Designing a Nanobody Against TonB

How can a nanobody cover greasy side chains while satisfying the charges and backbone groups beside them? That is the problem at this site on the energy transducer TonB from an unclassified Rhodoferax, where helix, strand and loop meet.

Target sequence: MSAKGTTLPSSQADYLSNPPPPYPPLSLRLNEQGKVVVRVLIGKDGLALDGNIAQSSGFDRLDRAALKAVMAWRYVPGTVDGQARDMWFDVPVHFKPPR

Starting nanobody: QVQLQESGGGLVQPGGSLRLSCAASGFAVNDYSMRWYRQAPGEEREFVAFIIRGIDITNYADSVKGRFTISRDNGKNTLYLQMNSLKPEDTAVYFCVAILSPSNPSWGQGTQVTVSS

Backbone model:
């Protein structure tokens, strides 16, 4: 199979309405922040079918918040030769407190 | 040897409840992500619910959110689907699925749920 016919999933189409994860209140008080990368299996129907933390922020509370949000999001599925396929995709999530 | 056995299906009136069980052997239910799917006659299989390995993060199809709850009991090595406020459109064969690897899911044989007056 040719890699030319592959498109990746997306979480960013306007109609998807994917809210960012809520900042956990205790994390705000404790000044916990950072980047989480969630590795998610995007199904042909646009739903997340599996997920795990590919890159931890160093804070379990942030990691769990990111994973929960990303698992609830809706996606444009990836395709191979124009056909929707289940496909792994990495989703970065940033937790940066307001100043 | 990996096996999944669903049970708990049956006939129930609209508004009723059922709890489906999926007894696993050959692996521990906490070690793998687990799912429920359903298939109505003449339709493709539809995702219902998911629970992530090792932690209690879950996800649900919009059509069942708020009514169904996925859980597991590691002591009994069993996955559950609690189904409340059942509707005729929930009628389907329900399948338990273990994601043993990205390309090697293991499926049960299914249990029939029928919601009818």
């Amino acid at each position: 199979m040719s890699a030319k016919g592959t498109t990746l999933p997306s979480s960013q189409a306007d109609y998807l309405s994917n809210p960012p994860p809520p900042y956990p209140p205790l994390s705000l008080r404790l000044n916990e922040q950072g980047k989480v990368v969630v590795r998610v299996l995007i199904g042909k129907d646009g739903l997340a079918l599996d997920g795990n933390i590919a890159q931890s922020s160093g804070f379990d509370r942030l990691d769990r918040a990111a994973l929960k949000a990303v698992m609830a999001w809706r996606y444009v599925p990836g395709t191979v030769d124009g056909q929707a396929r289940d496909m792994w995709f990495d989703v970065p999530v940033h937790f940066k407190p307001p100043r | 040897q990996v096996q999944l056995q669903e049970s708990g299906g049956g006939l129930v009136q609209p508004g009723g409840s059922l709890r489906l069980s999926c007894a696993a052997s050959g692996f521990a239910v906490n070690d793998y992500s687990m799912r429920w799917y359903r298939q109505a006659p003449g339709e493709e299989r539809e995702f219902v619910a998911f629970i992530i390995r090792g932690i209690d993060i879950t996800n649900y199809a919009d059509s069942v959110k708020g009514r169904f709850t996925i859980s597991r009991d590691n002591g009994k090595n069993t996955l559950y689907l609690q189904m409340n406020s059942l509707k005729p459109e929930d009628t389907a064969v329900y399948f338990c699925v273990a994601i043993l690897s990205p390309s090697n899911p293991s499926w049960g044989q299914g249990t029939q749920v029928t919601v009818s007056s």

Structures and binding effects here are all model predictions, so experiments might show otherwise. Numbering is sequential along each chain, with no antibody scheme. Every mutation is in the binder, and each variant is compared with the parent, the best design so far. The starting design has no reliable pose on TonB.

1. Q: Would you expect R to F at position 35 and I to Q at position 57 to help this binder engage the target? A: No, they should hinder engagement. CDR1 trades a charge for an aromatic ring and CDR2 gains an amide. Neither design docks reliably, so contacts cannot explain the decline.

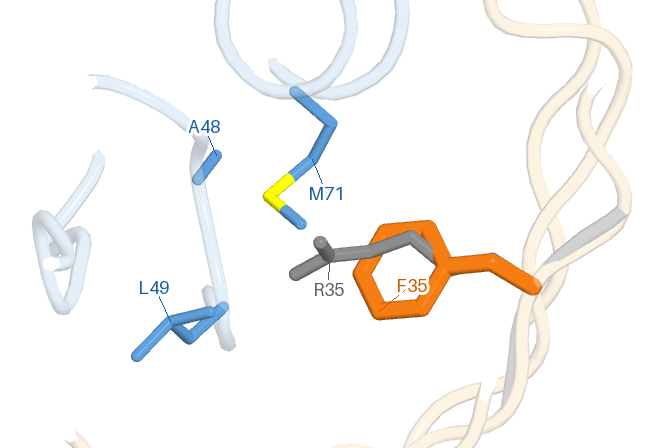
R to F at position 35 near target A48, L49 and M71, with the old binder laid onto the new pose (old side chain gray, new orange, target residues blue). Throughout, dashed lines are the polar contacts of just the one model drawn; the text goes by what most predictions agree on, which may be fewer bonds.

2. Q: What do I to E at position 57 and I to H at position 99 do to the interaction? A: They are predicted to loosen it. Polar side chains replace hydrophobic ones in CDR2 and CDR3, but with the pose still uncertain, no particular contact can be blamed.

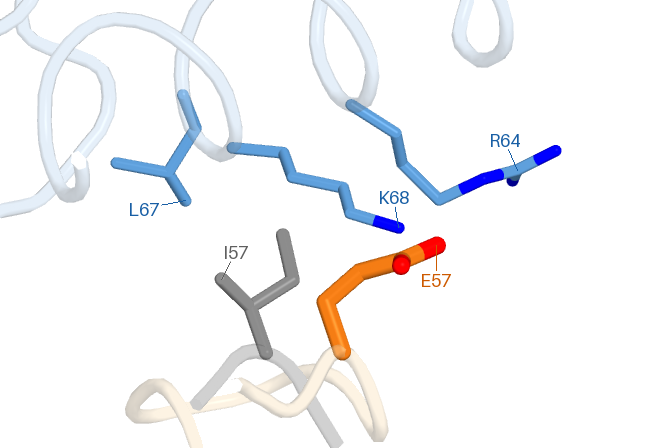
I to E at position 57, with target R64, L67 and K68.

3. Q: Is the variant with R to P at position 35 and N to A at position 59 worse at binding than the parent? A: No, they are predicted to be comparable. A pose does emerge, with P35 grazing target L49 and M71 and A59 resting against target L67 and K68. These contacts bring no clear gain, and the parent stays.

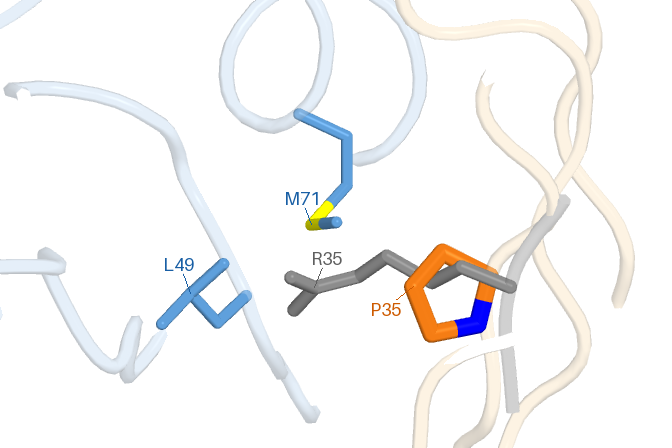
R to P at position 35 near target L49 and M71, with the old binder laid onto the new pose.

4. Q: Is the effect on affinity of I to L at position 52, R to L at position 53 and P to Y at position 102 positive, negative or null? A: Negative, by prediction. CDR2 loses a charge and CDR3 a rigid proline, but there is no dependable pose to show which mutation matters.

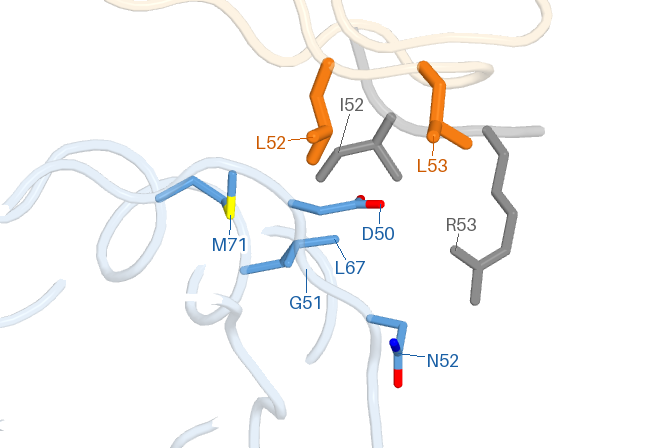
I to L at position 52 and R to L at position 53, with target D50, N52 and M71.

5. Q: Do R to K at position 53 and I to L at position 55 damage the interface? A: No, they likely benefit binding, and this variant becomes the parent. It settles into a pose where L55 brushes R64 and L67 on the target helix, while K53 has no lasting contact. So little direct contact hardly explains the gain; perhaps these conservative mutations help CDR2 seat itself.

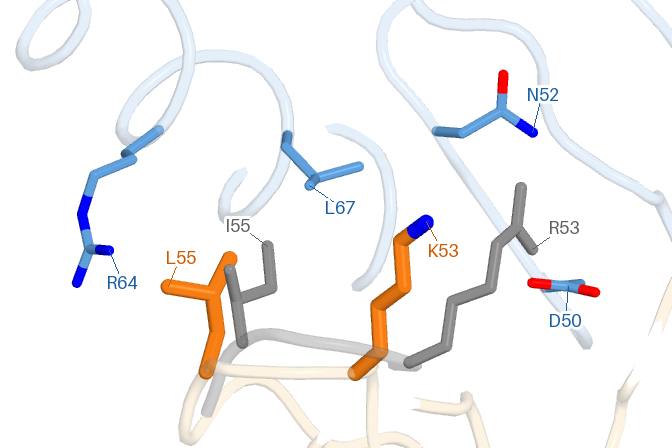
R to K at position 53 and I to L at position 55, with target D50, R64 and L67.

6. Q: Would you expect I to R at position 57 and N to Q at position 59 to help engagement? A: No, they should hinder it severely. In the parent, I57 lies against target L67, K68 and M71, and N59 hydrogen-bonds to the backbone of target A48 and M71. The variant has no reliable pose. Arginine may be repelled by K68, and the longer glutamine may misplace its amide.

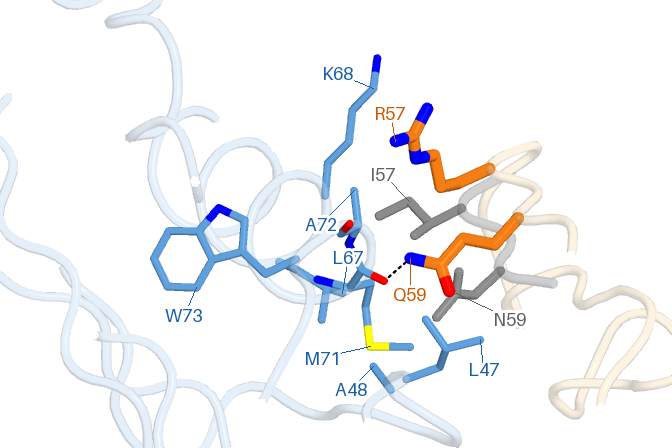
I to R at position 57 and N to Q at position 59, with target A48, K68 and M71.

7. Q: What do I to V at position 52 and I to L at position 99 do to the interaction? A: They are predicted to loosen it. I52 packs against target L67 and M71, which the shorter valine apparently cannot reach. Position 99 loses its faint contact with target D50, and binder N59 its hydrogen bond to target A48.

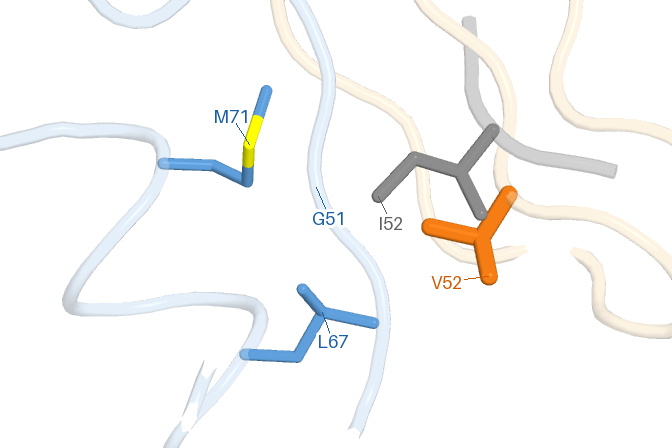
I to V at position 52, with target G51, L67 and M71.

8. Q: Is the variant with I to F at position 57 and N to W at position 59 worse at binding than the parent? A: Yes, it is predicted to be far worse. The pose becomes uncertain, and with it the helix packing of I57 and the backbone hydrogen bonds of N59. Two large rings may be too much to fit here.

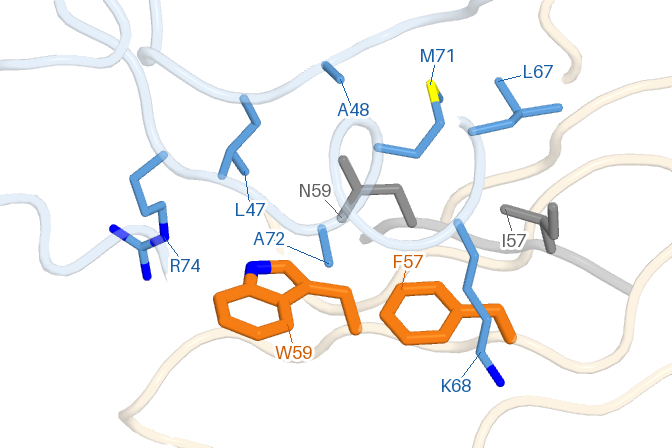
I to F at position 57 and N to W at position 59, with target L67, M71 and A72.

9. Q: Is the effect on affinity of R to Y at position 35 and I to L at position 57 positive, negative or null? A: Strongly negative in the model, and no convincing pose remains. R35 hydrogen-bonds to the backbone of target L49, a bond tyrosine may not reproduce. Leucine keeps position 57 hydrophobic but moves the branch that meets the helix. Either could be responsible.

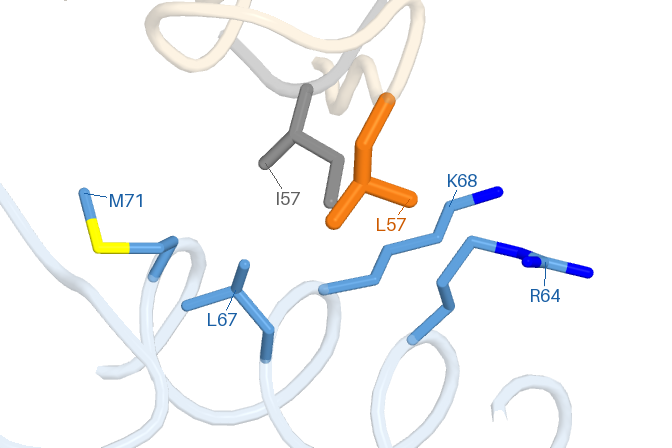
I to L at position 57, with target L67, K68 and M71.

10. Q: Do F to W at position 50 and N to H at position 59 damage the interface? A: Yes, binding likely suffers, and the variant does not dock reliably. In CDR2, the parent's F50 lies across target L49, D50 and M71, where a larger ring may not fit. The N59 amide goes too, so the cause is unresolved.

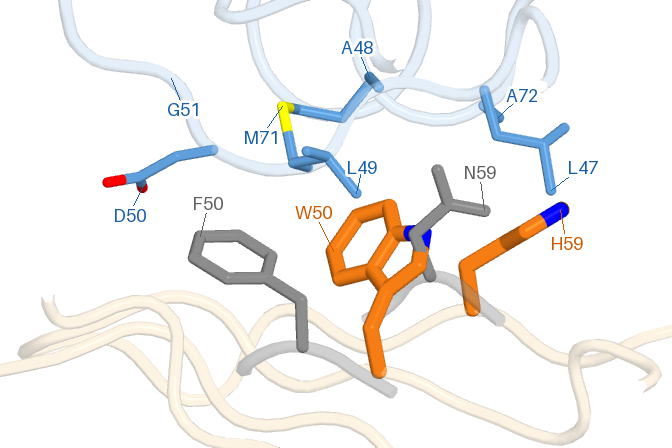
F to W at position 50 and N to H at position 59, with target L49, M71 and A72.

11. Q: Would you expect N to L at position 59 and I to F at position 99 to help engagement? A: No, predicted engagement seems unaffected, and the parent stays. L59 exchanges backbone hydrogen bonds for packing on target K68, M71 and A72, while F99 reaches target L49. The pose shifts, giving binder K53 a salt bridge to target D50 but breaking one between binder D62 and target R74. Gains and losses appear to cancel.

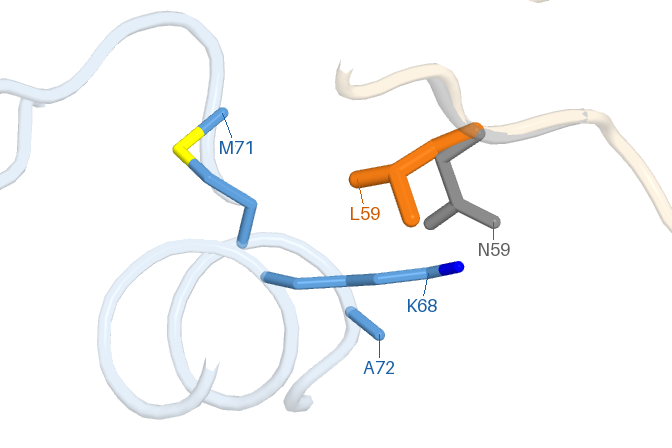
N to L at position 59 near target K68, M71 and A72, with the old binder laid onto the new pose.

12. Q: What do Y to R at position 32 and S to G at position 103 do to the interaction? A: They are predicted to tighten it, making this the parent. Position 32 has no steady contact before or after. Unlike the serine, G103 hydrogen-bonds through its backbone to target D86, perhaps because glycine lets CDR3 bend. As the pose shifts, binder K53 pairs with target D50 and binder R35 bonds to the backbone of target A48, though F50 and N59 lose some contacts.

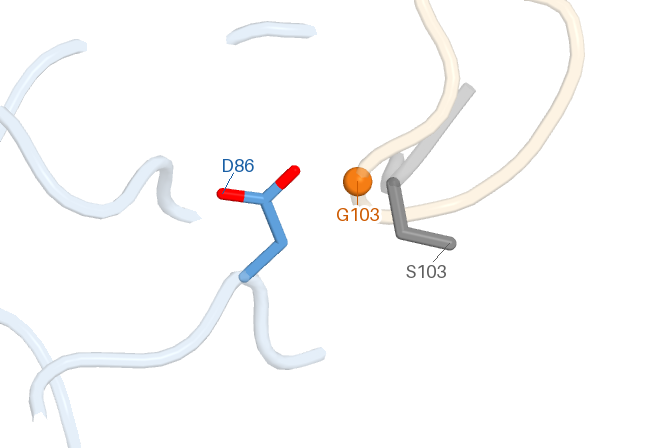
S to G at position 103 near target D86, with the old binder laid onto the new pose.

13. Q: Is the variant with T to P at position 58 and I to G at position 99 worse at binding than the parent? A: Yes, far worse by prediction, with no trustworthy pose. The T58 backbone hydrogen-bonds to target K68, and proline may distort that stretch of CDR2. Glycine removes the side chain that skims target L41 and L49.

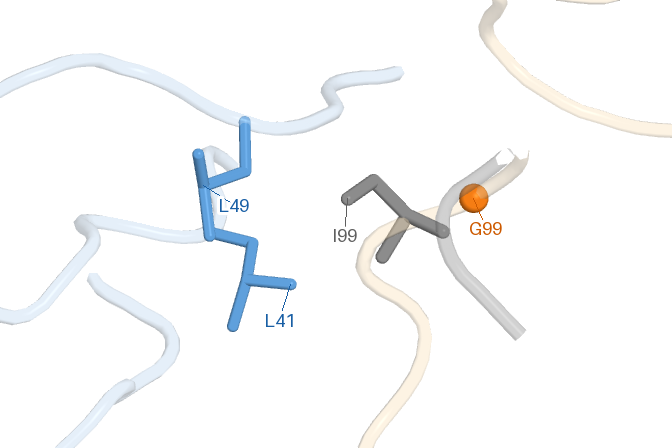
I to G at position 99 near target L41 and L49, with the variant laid onto the parent's pose.

14. Q: Is the effect on affinity of R to N at position 35 and I to V at position 99 positive, negative or null? A: Strongly negative in the model, which finds no settled pose. R35 both bonds to the backbone of target A48 and packs against L49, probably too long a reach for asparagine. Valine also shortens a side chain already at the limit of contact.

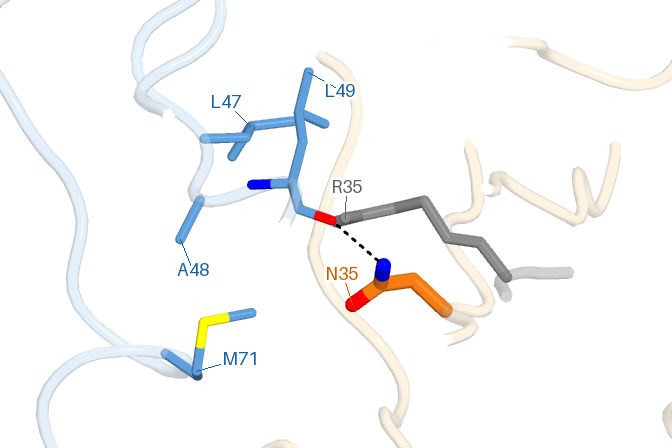
R to N at position 35, with target A48, L49 and M71.

15. Q: Do I to L at position 57, T to I at position 58 and P to L at position 102 damage the interface? A: Yes, binding likely suffers badly, and the pose is no longer reliable. In the parent, I57 covers target R64, L67 and K68, the T58 backbone bonds to K68, and P102 sits against target L41 and W88. All the replacements are hydrophobic, suggesting that greasiness cannot substitute for shape.

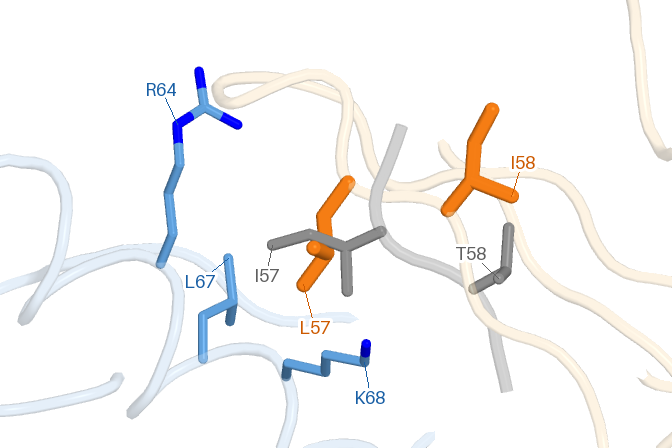
I to L at position 57 and T to I at position 58, with target R64, L67 and K68.

16. Q: Would you expect I to L at position 52 and P to S at position 105 to help engagement? A: Yes, they should help, and both carry forward. L52 keeps isoleucine's contacts with target G51, L67 and M71 and adds D50. Binder S33, I99 and P102 also gain packing, while I57 leaves target R64. Position 105 in CDR3 has no steady contact either way, though an indirect contribution is possible.

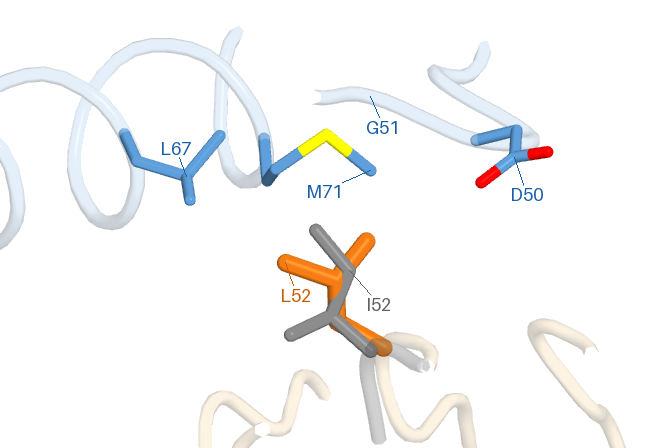
I to L at position 52, with target D50, G51, L67 and M71.

17. Q: What do K to L at position 53, N to L at position 59 and I to F at position 99 do to the interaction? A: They are predicted to loosen it greatly. L59 packs on target M71 and A72 without asparagine's hydrogen bond, and F99 spreads over target L41, L49 and D50. However, the K53 salt bridge to D50 vanishes, as does packing there by binder S33 and L52. The other two mutations were tolerated together in variant 11, so the lost charge is the leading suspect.

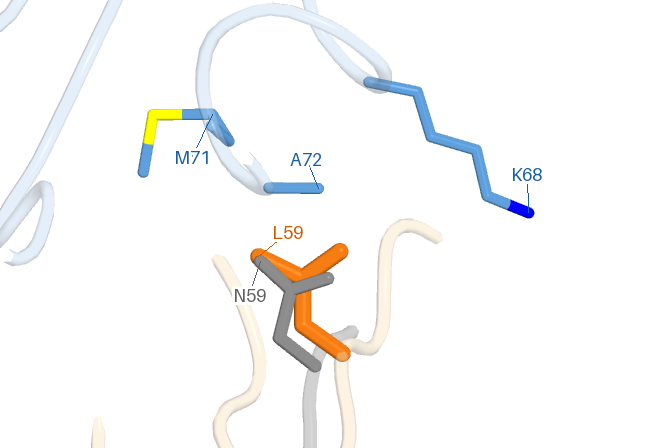
N to L at position 59, with target K68, M71 and A72.

18. Q: Is the variant with K to R at position 53, N to H at position 59 and I to L at position 99 worse at binding than the parent? A: No, it is predicted to be better and becomes the parent. R53 keeps the salt bridge to target D50, packs against it and hydrogen-bonds to target N52, as a broad guanidinium can. L99 extends from target L49 to L41 and D50. H59 retains packing on target A72 but loses the bond to M71. All three residues appeared in earlier, weaker-scoring designs, so their value may depend on their neighbors and the pose.

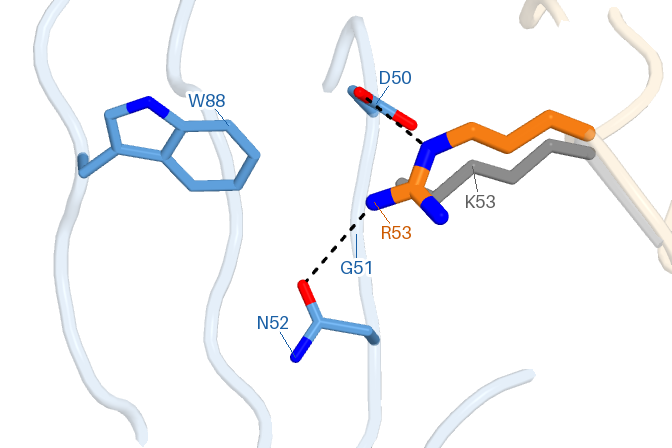
K to R at position 53, with target D50, N52 and W88.

19. Q: Is the effect on affinity of S to E at position 33 and L to Y at position 52 positive, negative or null? A: Strongly negative by prediction, with no reliable pose. In CDR1, S33 hydrogen-bonds to target D50, which would probably repel a glutamate. Tyrosine may also overfill the space L52 occupies between strand and helix.

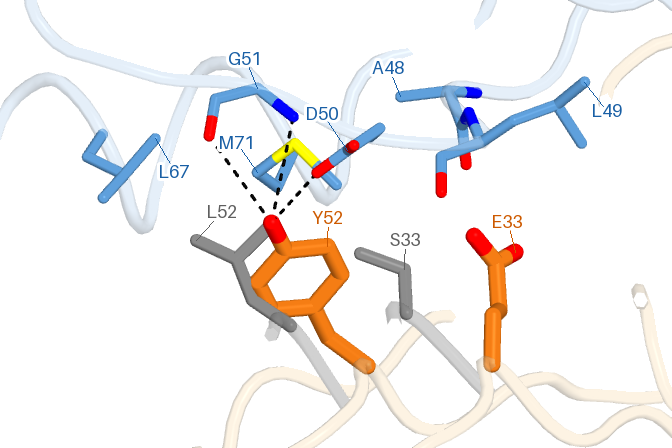
S to E at position 33 and L to Y at position 52, with target D50, L67 and M71.

The best design overall is variant 18, which has a confidently modelled interface and is predicted to bind far better than the start. It carries R32, L52, L55, H59, L99, G103 and S105, with position 53 back at arginine.

Final nanobody: QVQLQESGGGLVQPGGSLRLSCAASGFAVNDRSMRWYRQAPGEEREFVAFILRGLDITHYADSVKGRFTISRDNGKNTLYLQMNSLKPEDTAVYFCVALLSPGNSSWGQGTQVTVSS

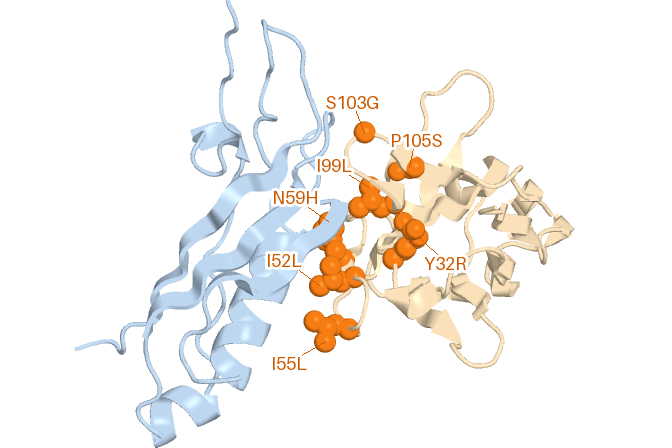
The final complex, with the target pale blue, the binder pale orange and side chains that differ from the start as orange spheres.

What does this target want? The predictions favor a positive side chain at binder position 53 and a small hydrogen-bond donor at 33, both facing target D50. They favor closely fitted hydrophobic residues: F50 and L52 over target M71, I57 against L67 and K68, and L99 and P102 at L41. Binder R35 lies along target L49, and a flexible G103 offers its backbone to D86. In the framework, Y37 hydrogen-bonds to target D45 and F47 packs on L47. Position 59, beside target A72, accepts several side chains depending on context.

The predictions disfavor an acid at 33, a lost charge at 53, larger rings at 50 or 52, smaller side chains at 52 or 99, and replacing I57 or T58. Because mutations always came in groups, each of these preferences is an inference.